Minibinder design against a SigE family sigma factor

The target is a SigE family RNA polymerase sigma factor from Propionibacteriales, possibly one domain of the full protein.

Target sequence: MNERQAATDRQFTDFVQSSRDKFSRMAVMLAGGRSQGEDLLQDALFKTYLAWGRIQPGLAGPYTRRTMVNLATDRWRRRRYEPVIGDEGDRHESLRWSQEYDTVDARDQIVRELAHLTPHERAMVVLRYYADLPEAQVAEELGVSVGTVKSTCSRALARLRPAASSGPIPAGA

Starting design: RSLRRRKFFFFLSLQFELYLDEGVSPPRARRRLKRFFLRNGADDDDDFDEDDFDDFERRLLRRYRR

Predicted complex (target, then binder):
Amino acid sequence: MNERQAATDRQFTDFVQSSRDKFSRMAVMLAGGRSQGEDLLQDALFKTYLAWGRIQPGLAGPYTRRTMVNLATDRWRRRRYEPVIGDEGDRHESLRWSQEYDTVDARDQIVRELAHLTPHERAMVVLRYYADLPEAQVAEELGVSVGTVKSTCSRALARLRPAASSGPIPAGA
Amino acid sequence: RSLRRRKFFFFLSLQFELYLDEGVSPPRARRRLKRFFLRNGADDDDDFDEDDFDDFERRLLRRYRR
């Protein structure tokens, strides 16, 4: 019993250590804020840990991602991990945290802009463009049609694009 | 006492280590762990109280001797 649990603990630890940076950024984008993203990631990783024995080898990453999305889009529970009282996040935390995200200004803008979207819109955009999932997979994971993914992402990107941006965006958007 | 209690506090210990590896100060790391504890420690089967968190914190500080 303790040997099997110890192996689980080692496997889970290796998984988190190898993937936490990716999931941390994804969680912040999904939740619309740093503190909320931290709470979202903790809760998703805990659910993954409790489910570890049921998850096929190699599928913990997809499981954790799906869990984060489900938690972030559950609109009647936890209020989408609203900020904790009196805490503005970790802006005064380690410089290593800041240095790991050298595009701090751009990332602050993206997170701020994503926060204006609905939870489902935010999830579609993050899964399509940060997680780089094809439209069909995003549709499957969110329980919507591919057409809904296409139209929602198009509208969300138009809202996210600053008026001063000259990026190579389709002319008819 | 239960396997879930063991898993719960193992998870807390791992999260603390990961926060410190990221450069989060110990007080801020503890605050994040306490938020998690308050959200997840009061299930019907596992009613962890503040004494349980204090015991965990004490063990954690002993383990982290640098």

The starting design is a 66-residue minibinder that rests mainly on two of its helices. Helix 1 lays F8, F10, F11, L14 and L18 across a largely hydrophobic patch formed by the target's F12, V16, L45, F46 and Y49. Helix 2 sets F36 beside that patch and points R32, R35 and R39 at the target's acidic E38, D39 and D43. All structures here are computed, and every effect on binding is estimated from those models rather than measured.

Mutations always refer to the binder, and each variant is built on and compared with the template, the best design up to that point.

Variant 1. F11L/L18A/N40T is predicted to be severely damaging. In the template, F11 nestles among the target's F12, Q42, L45, F46 and Y49, L18 lies against target V16 and R20, and N40 hydrogen-bonds to target D43. The variant adopts another pose, with L11 on the target's Y129 and L157, A18 on its Y130, and T40 disengaged. The smaller side chains probably fill the original site too poorly to hold the binder there.

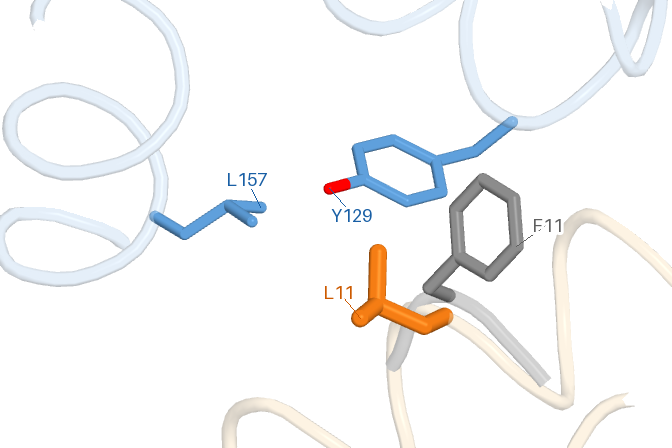
F11L near target Y129 and L157, with the old binder laid onto the new pose; in close-ups the old side chain is gray, the new one orange and target residues blue. Each close-up shows one of several predicted models, with close polar atoms joined by dashes; the text goes by what most predictions agree on, which may be fewer bonds.

Variant 2. For F10A/L14F/F36Y, the prediction is severe damage. No reliable placement of the binder emerges. Alanine removes the ring that covers target D9 and Y49, phenylalanine adds bulk against target F12 and T13, and tyrosine brings a hydroxyl toward target Q42 and F46. Any of these could spoil the fit.

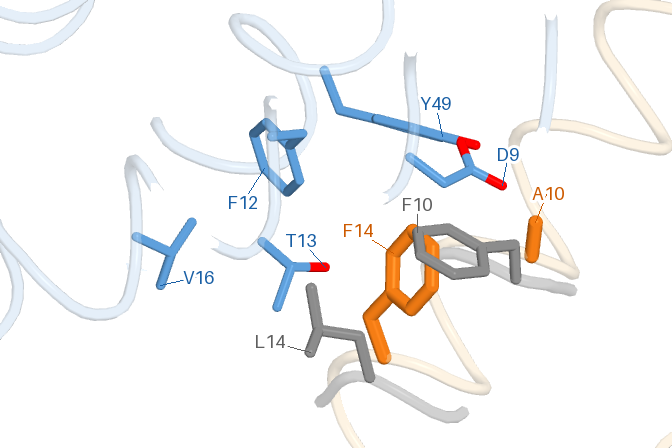
L14F and F10A with target D9, F12, T13, V16 and Y49.

Variant 3. K7R/K34R/D46G is predicted to be advantageous, and becomes the template. R7 keeps the lysine's contacts with target Q5 and Y49 but leaves L50, while positions 34 and 46 have no lasting contact before or after. Elsewhere, the binder's N40 gains packing on target F46 and its F11 loses target Q42. These small shifts do not clearly explain the gain.

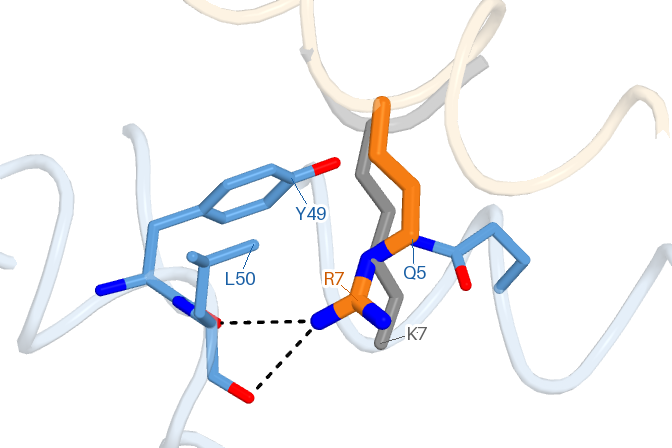
K7R with target Q5, Y49 and L50.

Variant 4. F8Y/F36I/D43T is expected to be strongly damaging. Y8 still touches target F46, but I36 keeps only target Q42, giving up a ring-against-ring contact with F46. The binder's loop position 43 loses a salt bridge to target R80, and its R32 loses one to target E38. New hydrogen bonds from binder Q15 and Y19 evidently do not compensate. Thinner cover over target F46 is one plausible cause.

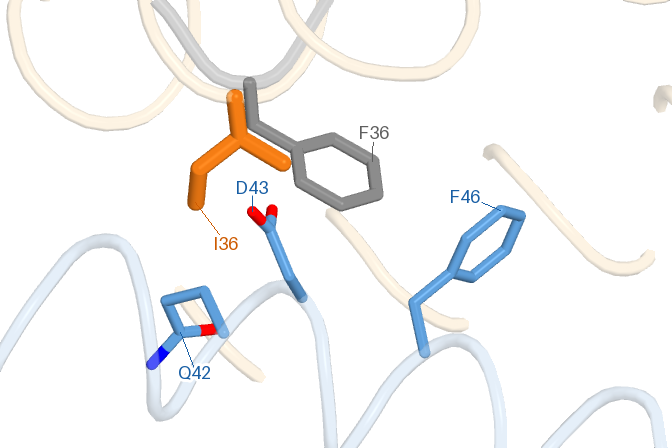
F36I with target Q42, D43 and F46.

Variant 5. Severe damage is predicted for Y19F/R35Q/R39E/D43E. The pose becomes uncertain. In the template, R35 pairs with target D39, and R39 with target D39 and D43. Neutralizing one arginine and reversing the other's charge probably turns attraction into repulsion. F19 also lacks the hydroxyl that bonds to target Q42, while the loop mutation keeps its charge.

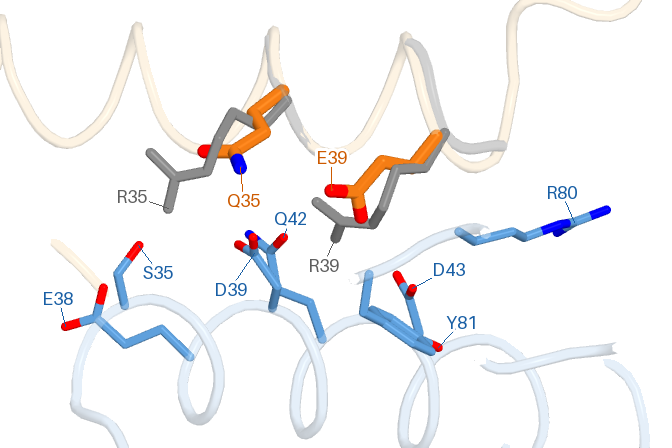
R39E and R35Q near target E38, D39, Q42 and D43, with the variant laid onto the earlier design's pose.

Variant 6. R7L/F10Y/Y19N/L33Q is predicted to be highly damaging. The modelled complex is too uncertain to read contacts from. R7 and F10 both lean on target Y49 in the template, and Y19 reaches target Q42, which the shorter asparagine may miss. L33 only grazes that glutamine, so its replacement might instead disturb the binder's own packing.

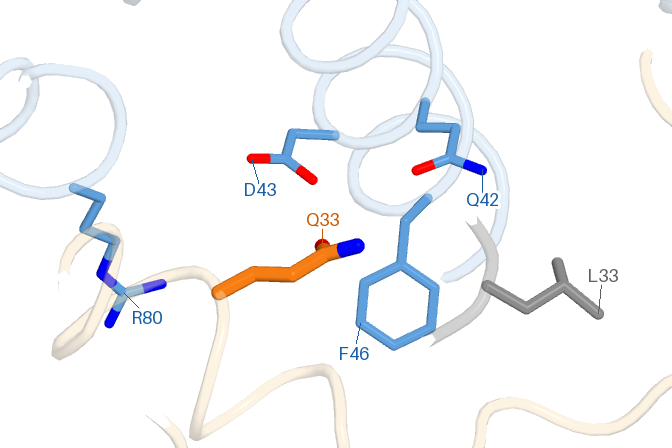
L33Q near target Q42, D43 and F46, with the variant laid onto the earlier design's pose.

Variant 7. The combination F10Y/L14Y/L33R/R35K is computed to be severely damaging. It has no dependable pose. Lysine preserves the charge facing target D39, but the other mutations put polar groups at hydrophobic positions. As in variant 2, a ring replaces the leucine lying on target F12 and T13, which suggests limited room there without proving it.

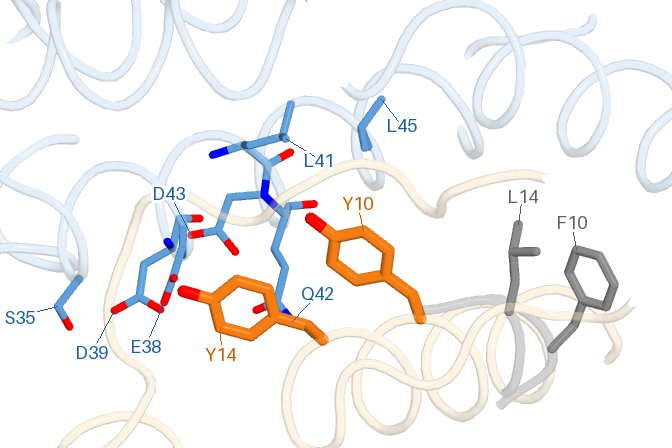
F10Y and L14Y, with target E38, D39, Q42 and L45 among the residues drawn and the variant laid onto the earlier design's pose.

Variant 8. With L3E/D43G/F48I/R65G, the predicted effect is advantageous, and all four mutations are carried forward. E3 adds a hydrogen bond to target Q5 while keeping the leucine's packing, and binder R6 regains its salt bridge with target D9. G43 gives up the bridge to target R80, so that pairing appears dispensable. Positions 48 and 65 stay clear of the target, and no single mutation can be credited.

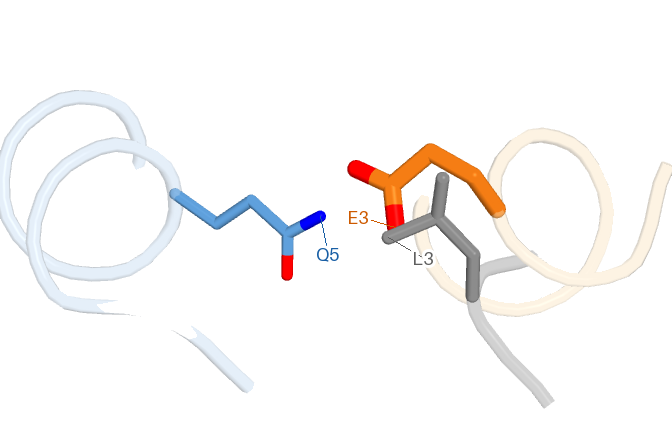
L3E with target Q5.

Variant 9. Q15M/R28V/L38E/A42R is predicted to be advantageous, making it the new template. Position 15 moves from target Q42 to L45, where methionine's flexible, nonpolar chain plausibly extends the hydrophobic contact. V28 drops a hydrogen bond to the backbone of target G89, and binder positions 38 and 42 remain off the interface. The binder's R32 and R39 gain hydrogen bonds involving backbone, with target Q42 and D39 respectively, which may also contribute.

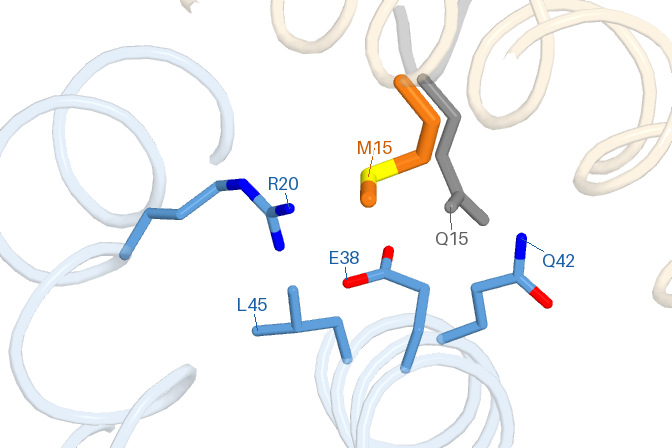
Q15M with target R20, E38, Q42 and L45.

Variant 10. The models predict that F10M/F11I/E22K/R39Y is severely damaging. They cannot place the binder with confidence. Both rings on target Y49 are gone, K22 would face target R20 with a like charge where glutamate forms a salt bridge, and Y39 offers no positive charge to target D39 and D43. Packing and electrostatics probably suffer together.

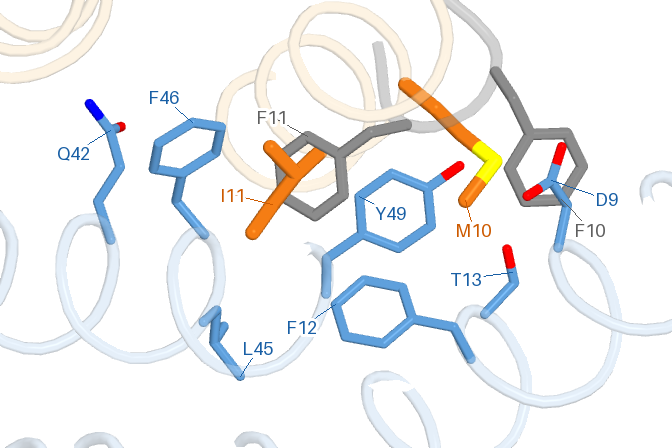
F11I and F10M with target D9, F12, L45, F46 and Y49.

Variant 11. F11H/L33A/F36W/N40Y is predicted to be very damaging. H11 retains target L45, F46 and Y49 but loses F12 and Q42, and A33 no longer reaches the target. W36 and Y40 both add packing on target D43, while binder R39 loosens its hold on target D39. A smaller, polar ring likely suits the hydrophobic patch poorly, and the added bulk may crowd helix 2.

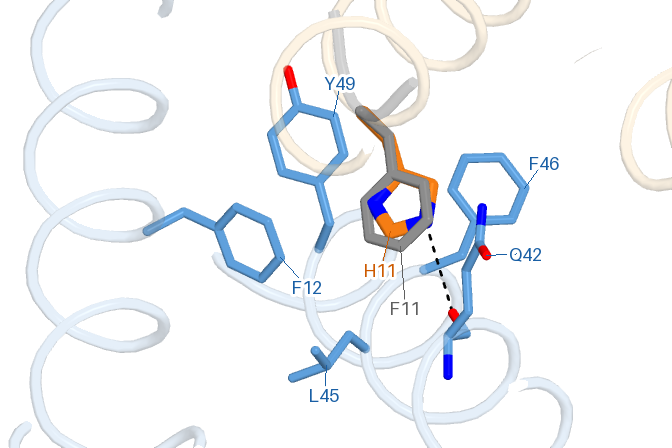
F11H with target F12, Q42, L45, F46 and Y49.

Variant 12. E17A/Y19W/N40V/D54L is predicted to be damaging. W19 keeps a hydrogen bond to target E38 but only packs against target Q42, where tyrosine bonds to both. V40 trades the hydrogen bond to target D43 for contact with F46, and binder R32 loses its bond to target Q42. Positions 17 and 54 make no lasting contact, so the lost polar interactions are the likelier explanation.

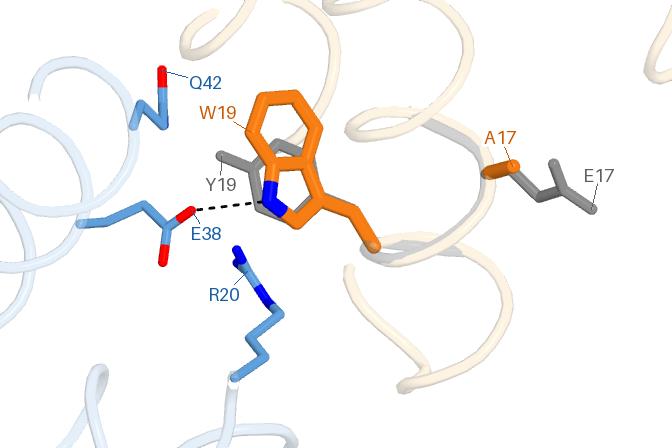
Y19W and E17A with target R20, E38 and Q42, the old binder laid onto the new pose.

Variant 13. A damaging effect is predicted for E3W/Y19F/F36H. W3 leaves target Q5. Without its hydroxyl, F19 rests on target R20 and Q42 and no longer bonds to E38 or Q42. H36 stays on target F46 and hydrogen-bonds to target D43, but binder R32 and R39 both lose their bonds to target Q42. The network around that glutamine again seems to matter.

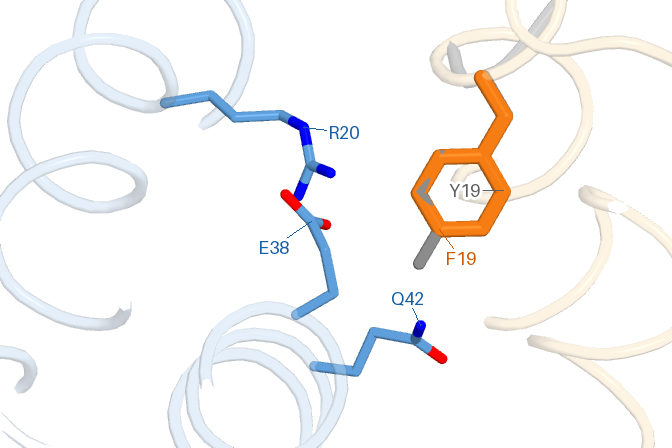
Y19F with target R20, E38 and Q42, the old binder laid onto the new pose.

Variant 14. E3M/F11I/M15E/R32G is expected to be severely damaging. I11 keeps only target F12 and F46, and E15 leaves target L45 for salt bridges with target R20 and R96. G32 loses the packing on target E38, and M3 touches target Q5 without a hydrogen bond. Neither position 11 nor 15 now covers target L45, a loss the new charge pairs apparently cannot offset.

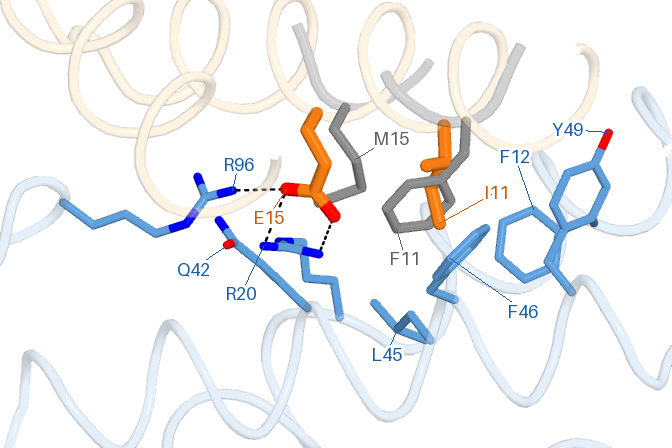
F11I and M15E with target F12, R20, L45, F46, Y49 and R96.

Variant 15. For R7H/L18H/L33V/R39H, the computed outcome is strongly damaging. H7 stays on target Y49 and L50, exchanging a hydrogen bond to the L50 backbone for one to target Q5. H18 and V33 keep their predecessors' partners, although binder F11 slips off target Y49. The clearest loss is at position 39, where histidine, short and mostly uncharged, makes none of arginine's contacts with target D39, Q42 and D43.

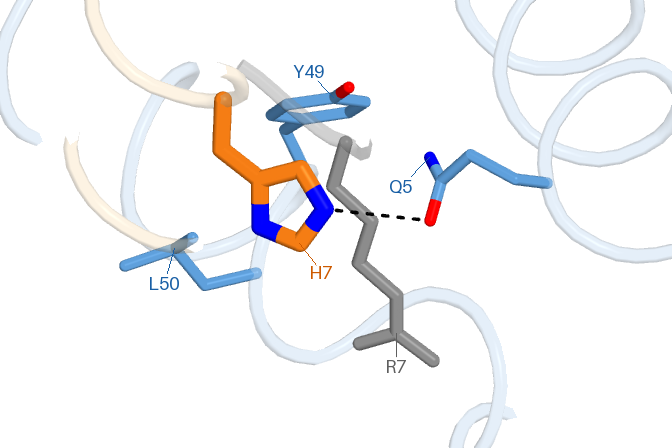
R7H with target Q5, Y49 and L50.

Variant 16. R7E/L18I/E22L/R39F is predicted to be severely damaging. F39 abandons the acidic patch to lie against target R80. E7 keeps target Y49 but loses L50. On target R20, I18 loses contact and L22 leaves only a glancing touch in place of a salt bridge. Removing charge pairs from both helices probably accounts for much of the decline.

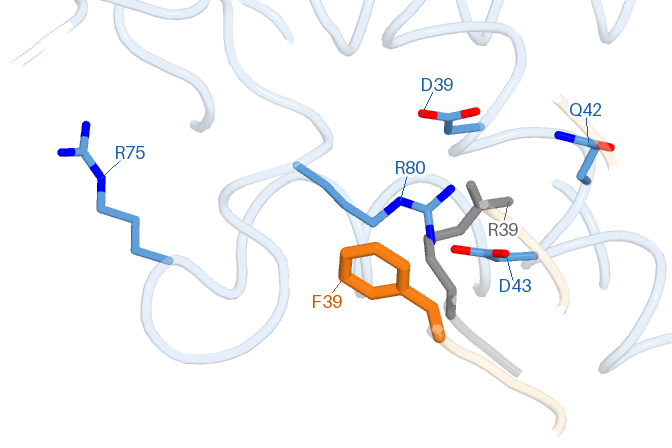
R39F with target D39, Q42, D43, R75 and R80.

Variant 17. I48L/D49S/E50I/D54F is predicted to be tolerated, with essentially no change, and the template is kept. These loop and helix 3 positions have no lasting target contact in either design, and only the packing of binder L18 on target R20 is lost. The new hydrophobic side chains seem to have nothing on the target to pack against.

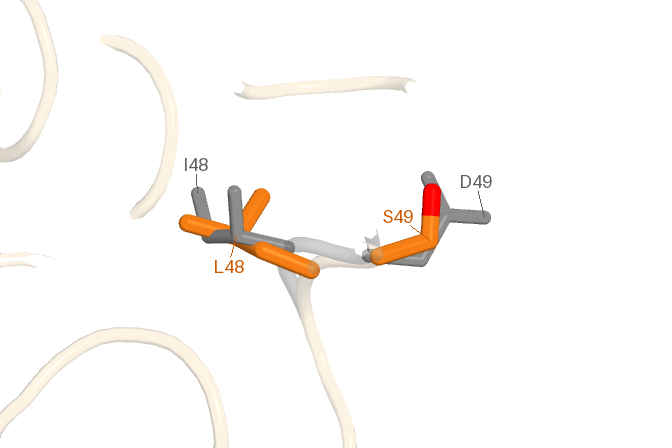
I48L and D49S, with the old binder laid onto the new pose and no target residue close enough to draw.

Variant 18. The prediction for E3L/R7K/R34Y is that it is tolerated, about level with the template, which stays. L3 still packs on target Q5 and K7 on target Y49 and L50, though each loses a hydrogen bond. Y34 stays off the interface. Since positions 3 and 7 revert to their starting residues at no evident cost, L3E and K7R may not be what drives the earlier gains.

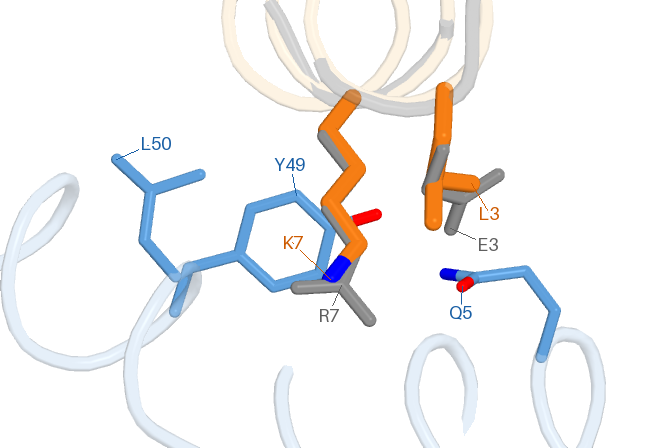
R7K and E3L with target Q5, Y49 and L50.

Variant 19. R7N/F8A/F10R/L33D is predicted to be highly damaging. N7 and R10 both leave target Y49. R10 forms a salt bridge with target D9, but binder R6 loses its own. A8 offers target F46 only a methyl group, D33 hydrogen-bonds to target Q42, and binder L14 shifts from target F12 toward D9 and Y49. The new polar contacts appear to be a poor exchange for aromatic packing.

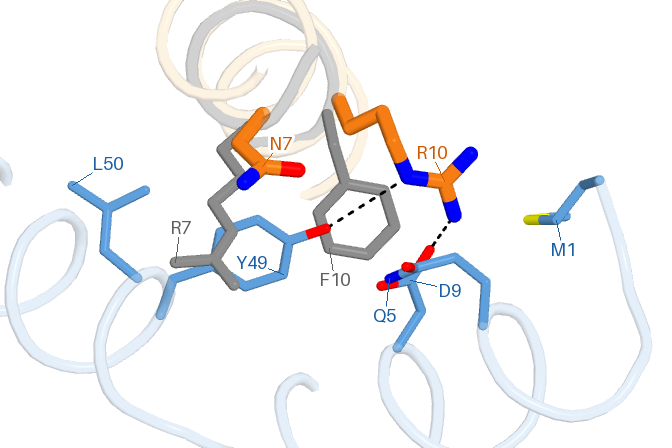
F10R and R7N with target Q5, D9, Y49 and L50, the old binder laid onto the new pose.

The best design overall is variant 9, which accumulates K7R/K34R/D46G, L3E/D43G/F48I/R65G and Q15M/R28V/L38E/A42R. It is predicted to be far better than the starting design, and its interface is modelled with confidence.

Final design: RSERRRRFFFFLSLMFELYLDEGVSPPVARRRLRRFFERNGRGDDGDIDEDDFDDFERRLLRRYGR

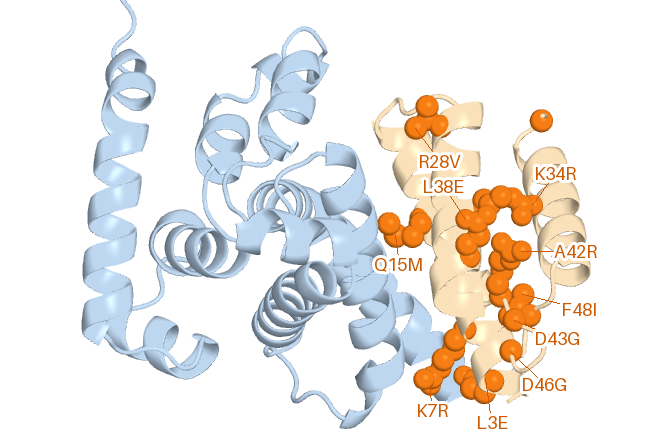
The whole final complex, with the target pale blue, the binder pale orange and side chains that differ from the start as orange spheres.

Because every variant combines mutations, preferences at single positions are inferences. The predictions favor a hydrophobic core on the target's F12, V16, L45, F46 and Y49, supplied by phenylalanine at binder positions 8, 10, 11 and 36, leucine at 14 and 18, and methionine at 15. L33 hardly meets the target but is worth keeping, as every variant that replaces it fares much worse.

Around that core, they favor matched polar groups. Binder R39 pairs with target D39 and D43, supported by R35 and N40. Binder Y19 and R32 engage target E38 and Q42, while E22 pairs with target R20 and R6 with target D9. Position 7 suits a long basic side chain, arginine or lysine, and position 3 accepts glutamate or leucine. Positions 34, 48 to 50 and 54 leave room for variation.

The models argue against shrinking the core rings or making them more polar, putting a ring at position 14, removing the tyrosine hydroxyl at 19 or the arginine at 39, and trading hydrophobic packing for extra salt bridges.